# An antibody Fv against a bacterial DUF5615 protein

The starting design was an antibody Fv that sat with both chains on its target, a bacterial DUF5615 domain-containing protein. All structures and outcomes here were computed, and none was measured at the bench.

Target: MKVLLDECVPRKFAALLPGHSVTTVVQAGWKGIANGELLKTASENFDVFISVDRNISFQLNVYAVPVAIIVIHSLSTRLKDIQKFAPAVLKILEQPLTKNFYHVGD

Starting Fv: VH: EVKLVESGGDLVKPGGSLKLSCAASGFTFSNYDMSWVRQTPDKRLEWVATIISGGRLTYYPDSVKGRFTISRDNAKNTLYLQMSSLKSEDTAMYYCARLSSQLPYAMDYWGQGTTVTVSS VL: DIELTQSPSSLTVTAGEKVTMSCKSSQSLLYDDDDDYSLTWYQQKPGQPPKLLIYWASTRHSGVPDRFTGSGSGRDFTLTISSVQAEDLAVYYCQNDYTIDTTFGAGTKLELK

Numbering is sequential along each chain. The aspartate-rich light-chain CDR-L1 faced target Arg11, Lys12 and Arg78. Heavy-chain CDR-H2 lay against target Ala28, Trp30 and Asn45, while CDR-H3 reached Leu17, His20 and Gln27. Each mutant was compared with its parent, the best design up to that point.

## CDR-H2 and CDR-H3

In the mutant heavy-chain p.Ile52Asn + p.Ser101Arg + p.Gln102Val, predicted binding was greatly diminished. Ile52 and Ser101 had only grazed the target, but Gln102 had hydrogen-bonded to the backbone of target Leu17 and His20, which a valine side chain cannot do. No reliable pose emerged, and the blame could not be apportioned.

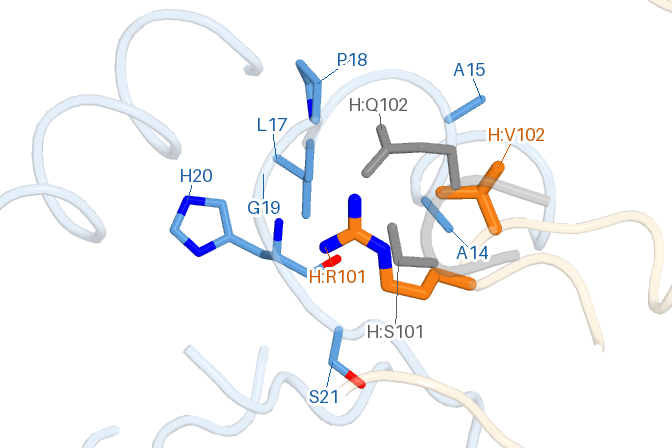
Heavy-chain p.Ser101Arg + p.Gln102Val near target Leu17, His20 and Ser21, with old side chains gray, new ones orange and target residues blue. Each close-up shows one of several predicted models, with close polar atoms joined by dashes; a bond that most other predictions lack is treated as absent in the text.

For heavy-chain p.Arg56Tyr, the computed call was far worse. Arg56 had only brushed target Glu44 and Asn45, so its contacts do not explain why the mutant found no convincing placement. A positive charge near Glu44 may have helped.

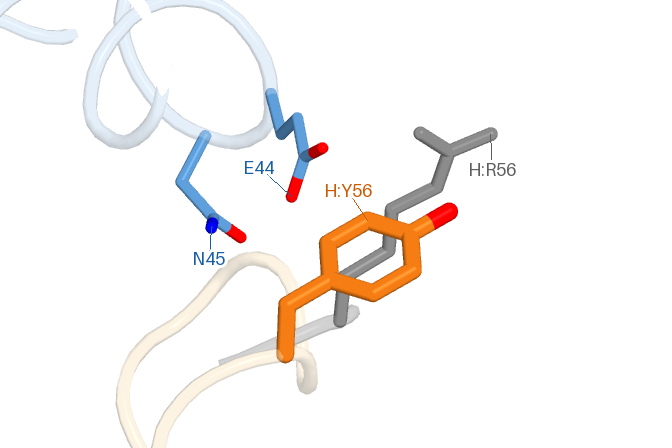
Heavy-chain p.Arg56Tyr beside target Glu44 and Asn45.

The predicted outcome of heavy-chain p.Ile52Val + p.Tyr59Phe + p.Pro104Leu was a large loss of binding, with the pose left uncertain. Phenylalanine lacks the hydroxyl with which Tyr59 had bonded to the target Ala28 backbone. Pro104 had rested on target Arg11 and Gln27 and probably stiffened CDR-H3. Either loss, or the shortening of Ile52, could have contributed.

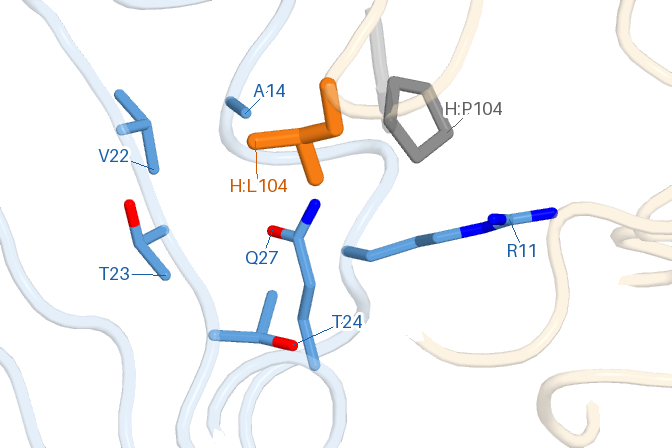
Heavy-chain p.Pro104Leu with target Arg11, Ala14 and Gln27.

## CDR-L1 and the basic helix

Of the parent and light-chain p.Asp36Asn, the better predicted binder was the parent, by far. Asp36 had lain against target Arg11 and Lys12, forming a salt bridge with Arg11. Asparagine keeps the shape but drops the charge, and the mutant had no dependable pose, so the charge probably mattered.

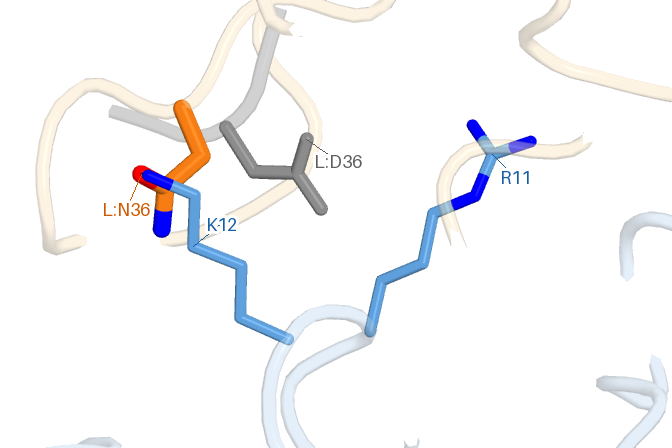
Light-chain p.Asp36Asn facing target Arg11 and Lys12.

## CDR-H2 at target Trp30 and Asn45

Heavy-chain p.Leu57Pro + p.Ser101Asp, with light-chain p.Thr99Val, seemed in the model to bind much less strongly than the parent. Leu57 had packed against target Trp30 and Asn45 and made a backbone hydrogen bond to Asn45, whereas Ser101 and Thr99 had been marginal. Proline has no amide hydrogen and restricts the backbone, making it a suspect, but there was no credible pose to inspect.

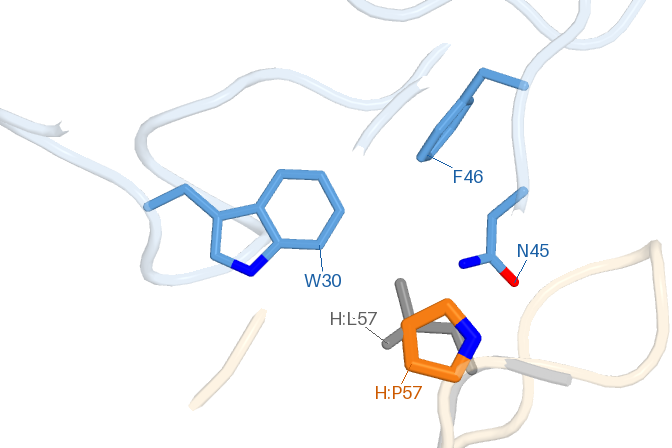
Heavy-chain p.Leu57Pro near target Trp30, Asn45 and Phe46, with the mutant laid onto the parent's pose.

In the mutant heavy-chain p.Ser30Asp + p.Leu57Pro, expected binding was again sharply diminished, and the docking was unresolved. Ser30 had made no lasting contact, which strengthened the suspicion against the proline, although it was never tested alone.

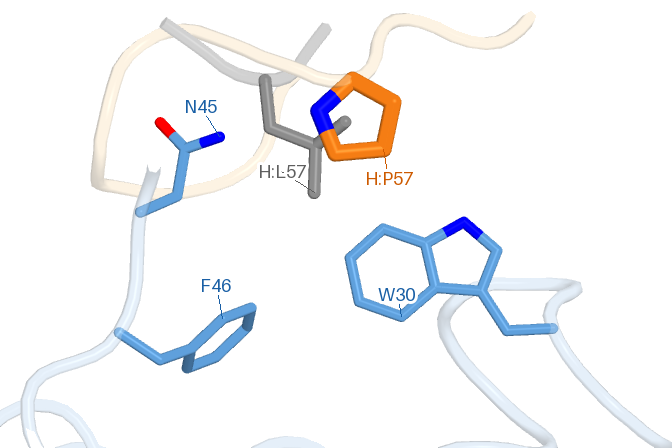
Heavy-chain p.Leu57Pro beside target Trp30, Asn45 and Phe46.

## The light-chain tyrosines

For light-chain p.Tyr31Asn + p.Tyr98Ser, the prediction was far worse. Both rings had covered target Val26, and Tyr31 had also packed against Arg11 and Thr24, hydrogen-bonding to the latter. Small polar residues would probably leave that surface bare, and the mutant could not be placed reliably.

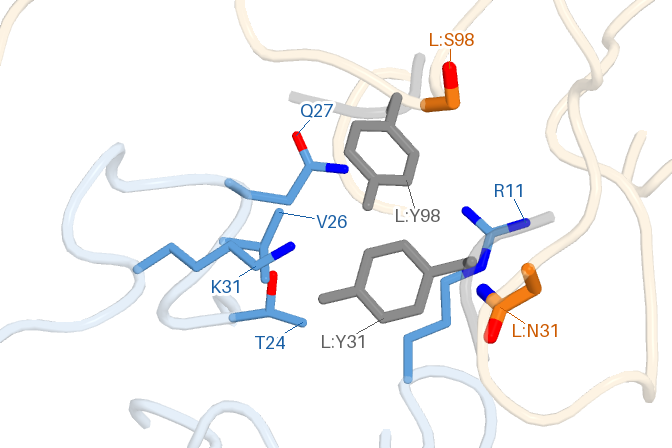
Light-chain p.Tyr31Asn + p.Tyr98Ser around target Arg11, Thr24 and Val26.

## The heavy chain around target Lys2

The computed outcome of heavy-chain p.Gly54His was a gain in binding. Gly54 had made no persistent contact, whereas the histidine lay against target Lys2 and Asn45, and neighbouring Arg56 gained a hydrogen bond to the target Glu44 backbone. The polar ring apparently filled unused space. This mutant became the parent.

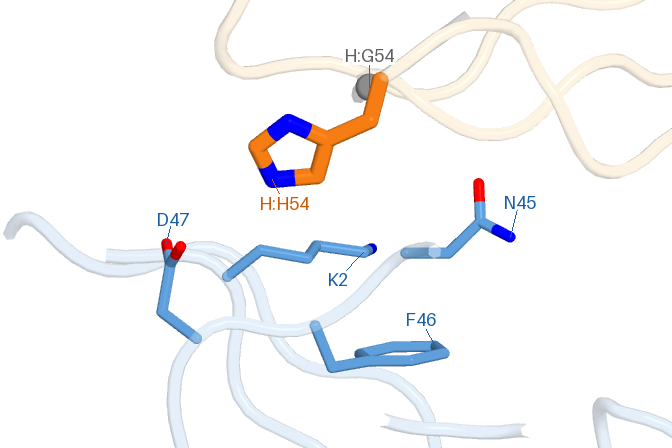
Heavy-chain p.Gly54His with target Lys2, Asn45 and Phe46.

Between this parent and heavy-chain p.Asp33Trp, the prediction strongly favored the parent. Asp33 had formed a salt bridge with target Lys2, and tryptophan gave no trustworthy pose. Losing that partner for the lysine, with nothing to compensate, may have been the cost.

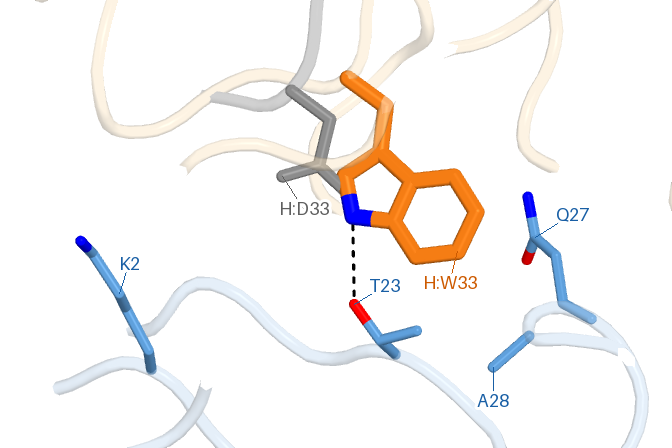
Heavy-chain p.Asp33Trp near target Lys2, Thr23 and Ala28.

## The centre, around target Gln27

Heavy-chain p.Ser30Asp + p.Pro104Phe appeared in the model to bind less strongly than the parent. Asp30 only skimmed target Lys2. Pro104 had packed against target Arg11, Ala14 and Gln27, with a backbone hydrogen bond to Gln27, whereas phenylalanine lay on Arg11 and Lys12. Light-chain Tyr98 lost target Val26 and Ile100 lost its backbone bond to Gln27. Despite small gains elsewhere, the larger ring may have disturbed the central fit.

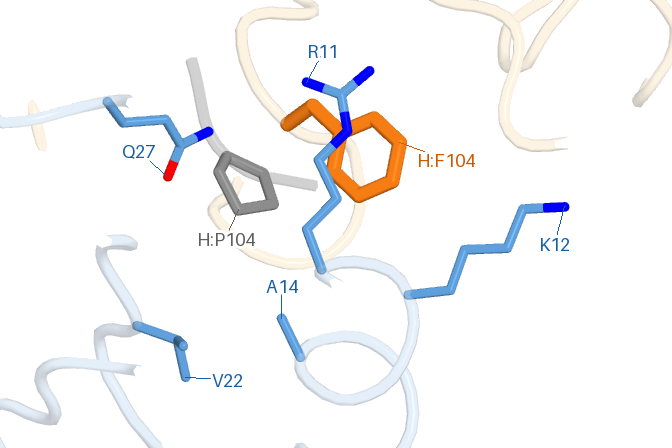
Heavy-chain p.Pro104Phe among target Arg11, Lys12, Ala14 and Gln27.

In the mutant heavy-chain p.Tyr105Gln + light-chain p.Tyr31Phe, modelled binding was diminished. Gln105 still touched target Gln27 but lost the tyrosine's packing and hydrogen bond at Thr23. Phe31 kept its packing but gave up the hydrogen bond to target Thr24. The heavy-chain Arg56 bond to target Glu44 also went, among other shifts, and neither edit could be singled out.

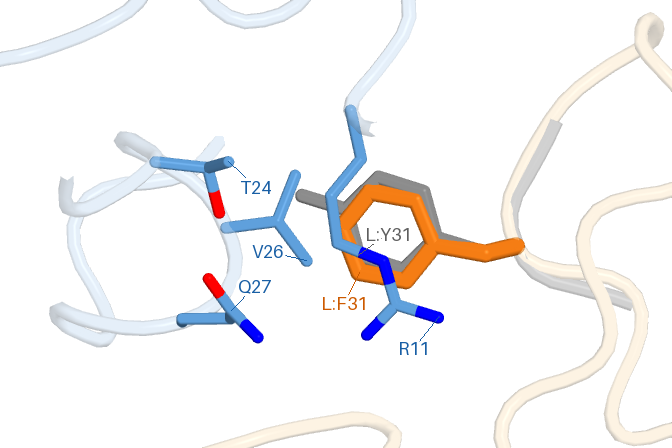
Light-chain p.Tyr31Phe against target Arg11, Thr24, Val26 and Gln27.

## CDR-H1 and its neighbouring loops

For heavy-chain p.Asp33Arg + p.Gly55Leu + p.Tyr59Arg, the computed verdict was far worse, with no settled pose. Arg33 would put like charges together at target Lys2, and the Tyr59 contacts with target Ala28 were also at stake. Gly55 had made no steady contact, though leucine could strain the loop.

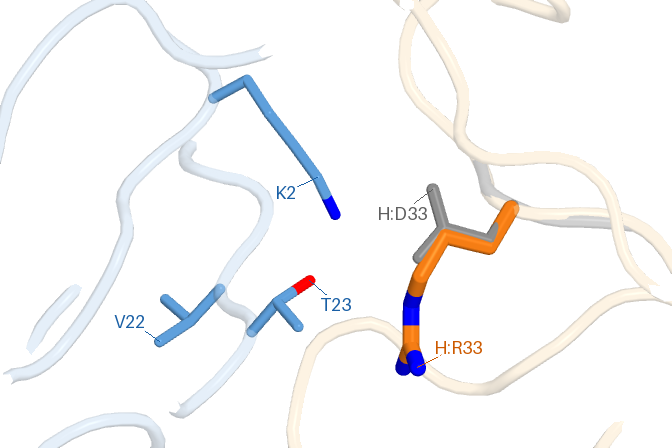
Heavy-chain p.Asp33Arg near target Lys2, Val22 and Thr23, with the mutant superposed on the parent's pose.

The predicted outcome of heavy-chain p.Asp33Trp + p.Ser53Phe was a gain in binding. Trp33 gave up the salt bridge but packed against target Thr23 and Ala28, hydrogen-bonding to Thr23. Where Ser53 had grazed target Lys2, phenylalanine covered Lys2, Asn45 and Phe46. Heavy-chain Asn31 now hydrogen-bonded to Lys2, and Ile52 packed against Phe46.

The same tryptophan alone had fared badly on this parent, so Phe53 changed the result, perhaps by giving Lys2 new company. Phe53 was not tested alone, and both edits were carried forward.

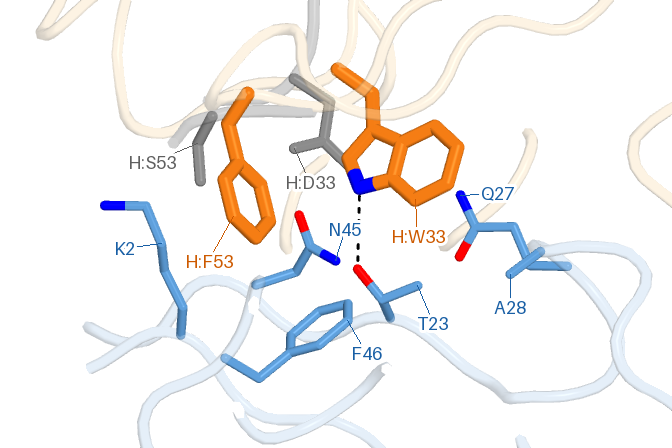
Heavy-chain p.Asp33Trp + p.Ser53Phe with target Lys2, Thr23, Ala28, Asn45 and Phe46.

Of the new parent and heavy-chain p.Phe53Glu + p.Ser101Tyr, the parent was by far the better predicted binder. Glutamate might have paired with target Lys2, but it removed the ring from Phe46. Ser101 had sat close against target Ser21, with a backbone bond to Val22, where tyrosine may not fit. Without a believable pose, both explanations remained open.

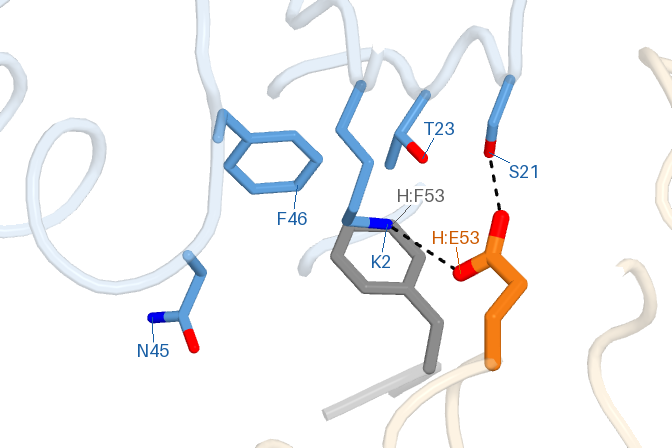
Heavy-chain p.Phe53Glu near target Lys2, Asn45 and Phe46.

Heavy-chain p.Asn31Asp + p.Leu103Gly + p.Tyr105Trp seemed, by computation, to bind more strongly than the parent. Asp31 turned a hydrogen bond with target Lys2 into a salt bridge and kept the backbone bond to Ser21. Leu103 had made no lasting contact, but the more flexible glycine formed a backbone bond to target Gln27. Trp105 packed against target Thr23 and Gln27, giving up the tyrosine's Arg11 contact and its bond to the Gln27 backbone. Light-chain Thr99 also settled on target Val26. The credit could not be divided, and all three edits passed into the parent.

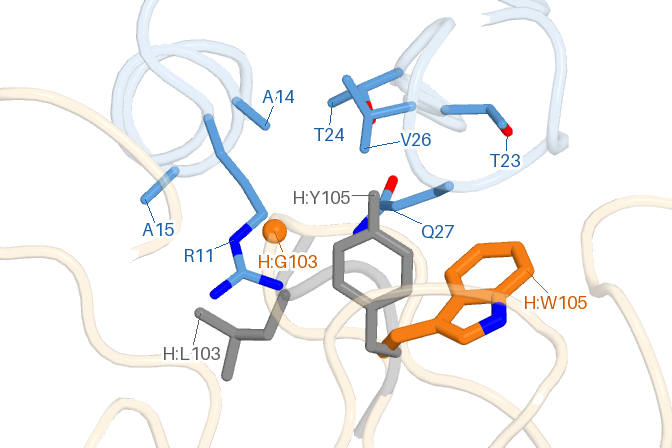
Heavy-chain p.Tyr105Trp + p.Leu103Gly with target Arg11, Thr23 and Gln27.

## CDR-H2 at target Glu44 and Asn45

In the mutant heavy-chain p.Arg56His, predicted binding was diminished. Arg56 had hydrogen-bonded to the target Glu44 backbone. The shorter histidine bonded to target Asn45 instead, while heavy-chain His54 lost its packing and hydrogen bonds there, suggesting that the histidines competed for one partner.

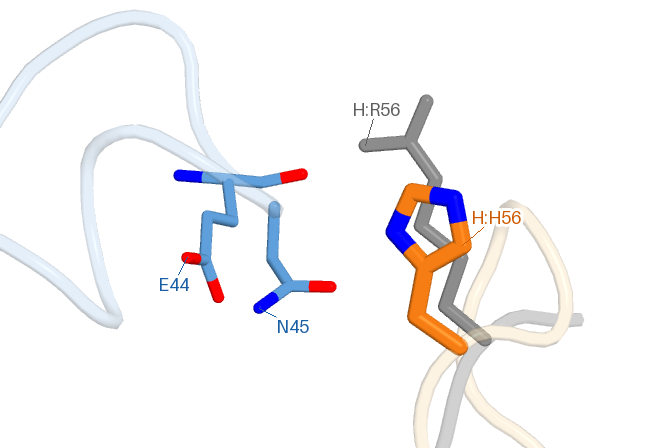
Heavy-chain p.Arg56His beside target Glu44 and Asn45.

## The whole interface

The best design carried heavy-chain p.Asn31Asp + p.Asp33Trp + p.Ser53Phe + p.Gly54His + p.Leu103Gly + p.Tyr105Trp, with the light chain unchanged. It was predicted to bind far better than the start, through a confidently modelled interface.

Final Fv: VH: EVKLVESGGDLVKPGGSLKLSCAASGFTFSDYWMSWVRQTPDKRLEWVATIIFHGRLTYYPDSVKGRFTISRDNAKNTLYLQMSSLKSEDTAMYYCARLSSQGPWAMDYWGQGTTVTVSS VL: DIELTQSPSSLTVTAGEKVTMSCKSSQSLLYDDDDDYSLTWYQQKPGQPPKLLIYWASTRHSGVPDRFTGSGSGRDFTLTISSVQAEDLAVYYCQNDYTIDTTFGAGTKLELK

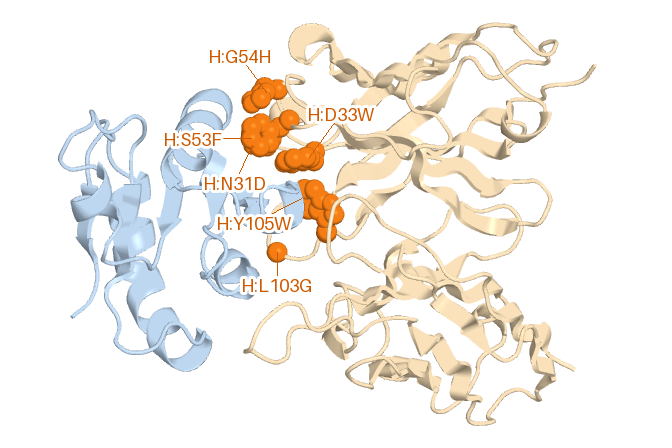
The final complex, with the target pale blue, the binder pale orange and side chains that differ from the start as orange spheres.

The predictions favored acidic partners for the target's basic residues: light-chain Asp36 at Arg11 and heavy-chain Asp31 at Lys2, with light-chain Asp34 at Arg78 present throughout. They also favored rings over the target's accessible surface: heavy-chain Trp33 and Trp105 on Thr23, Phe53 on Lys2 and Phe46, His54 on Asn45, and light-chain Tyr31 and Tyr98 on Val26.

In the heavy chain, the favored designs kept Arg56, Tyr59 and Gln102 for hydrogen bonds to the target backbone, and Leu57 for packing against Trp30. Small residues at 101 and 103 accompanied close backbone contact with the target.

The predictions argued against neutralizing light-chain Asp36, replacing heavy-chain Arg56 with tyrosine or histidine, and introducing Trp33 without Phe53. Less certainly, because these edits came in combinations, they disfavored proline at heavy-chain 57, larger residues in place of Pro104, and stripping the interface tyrosines of their rings or hydroxyls.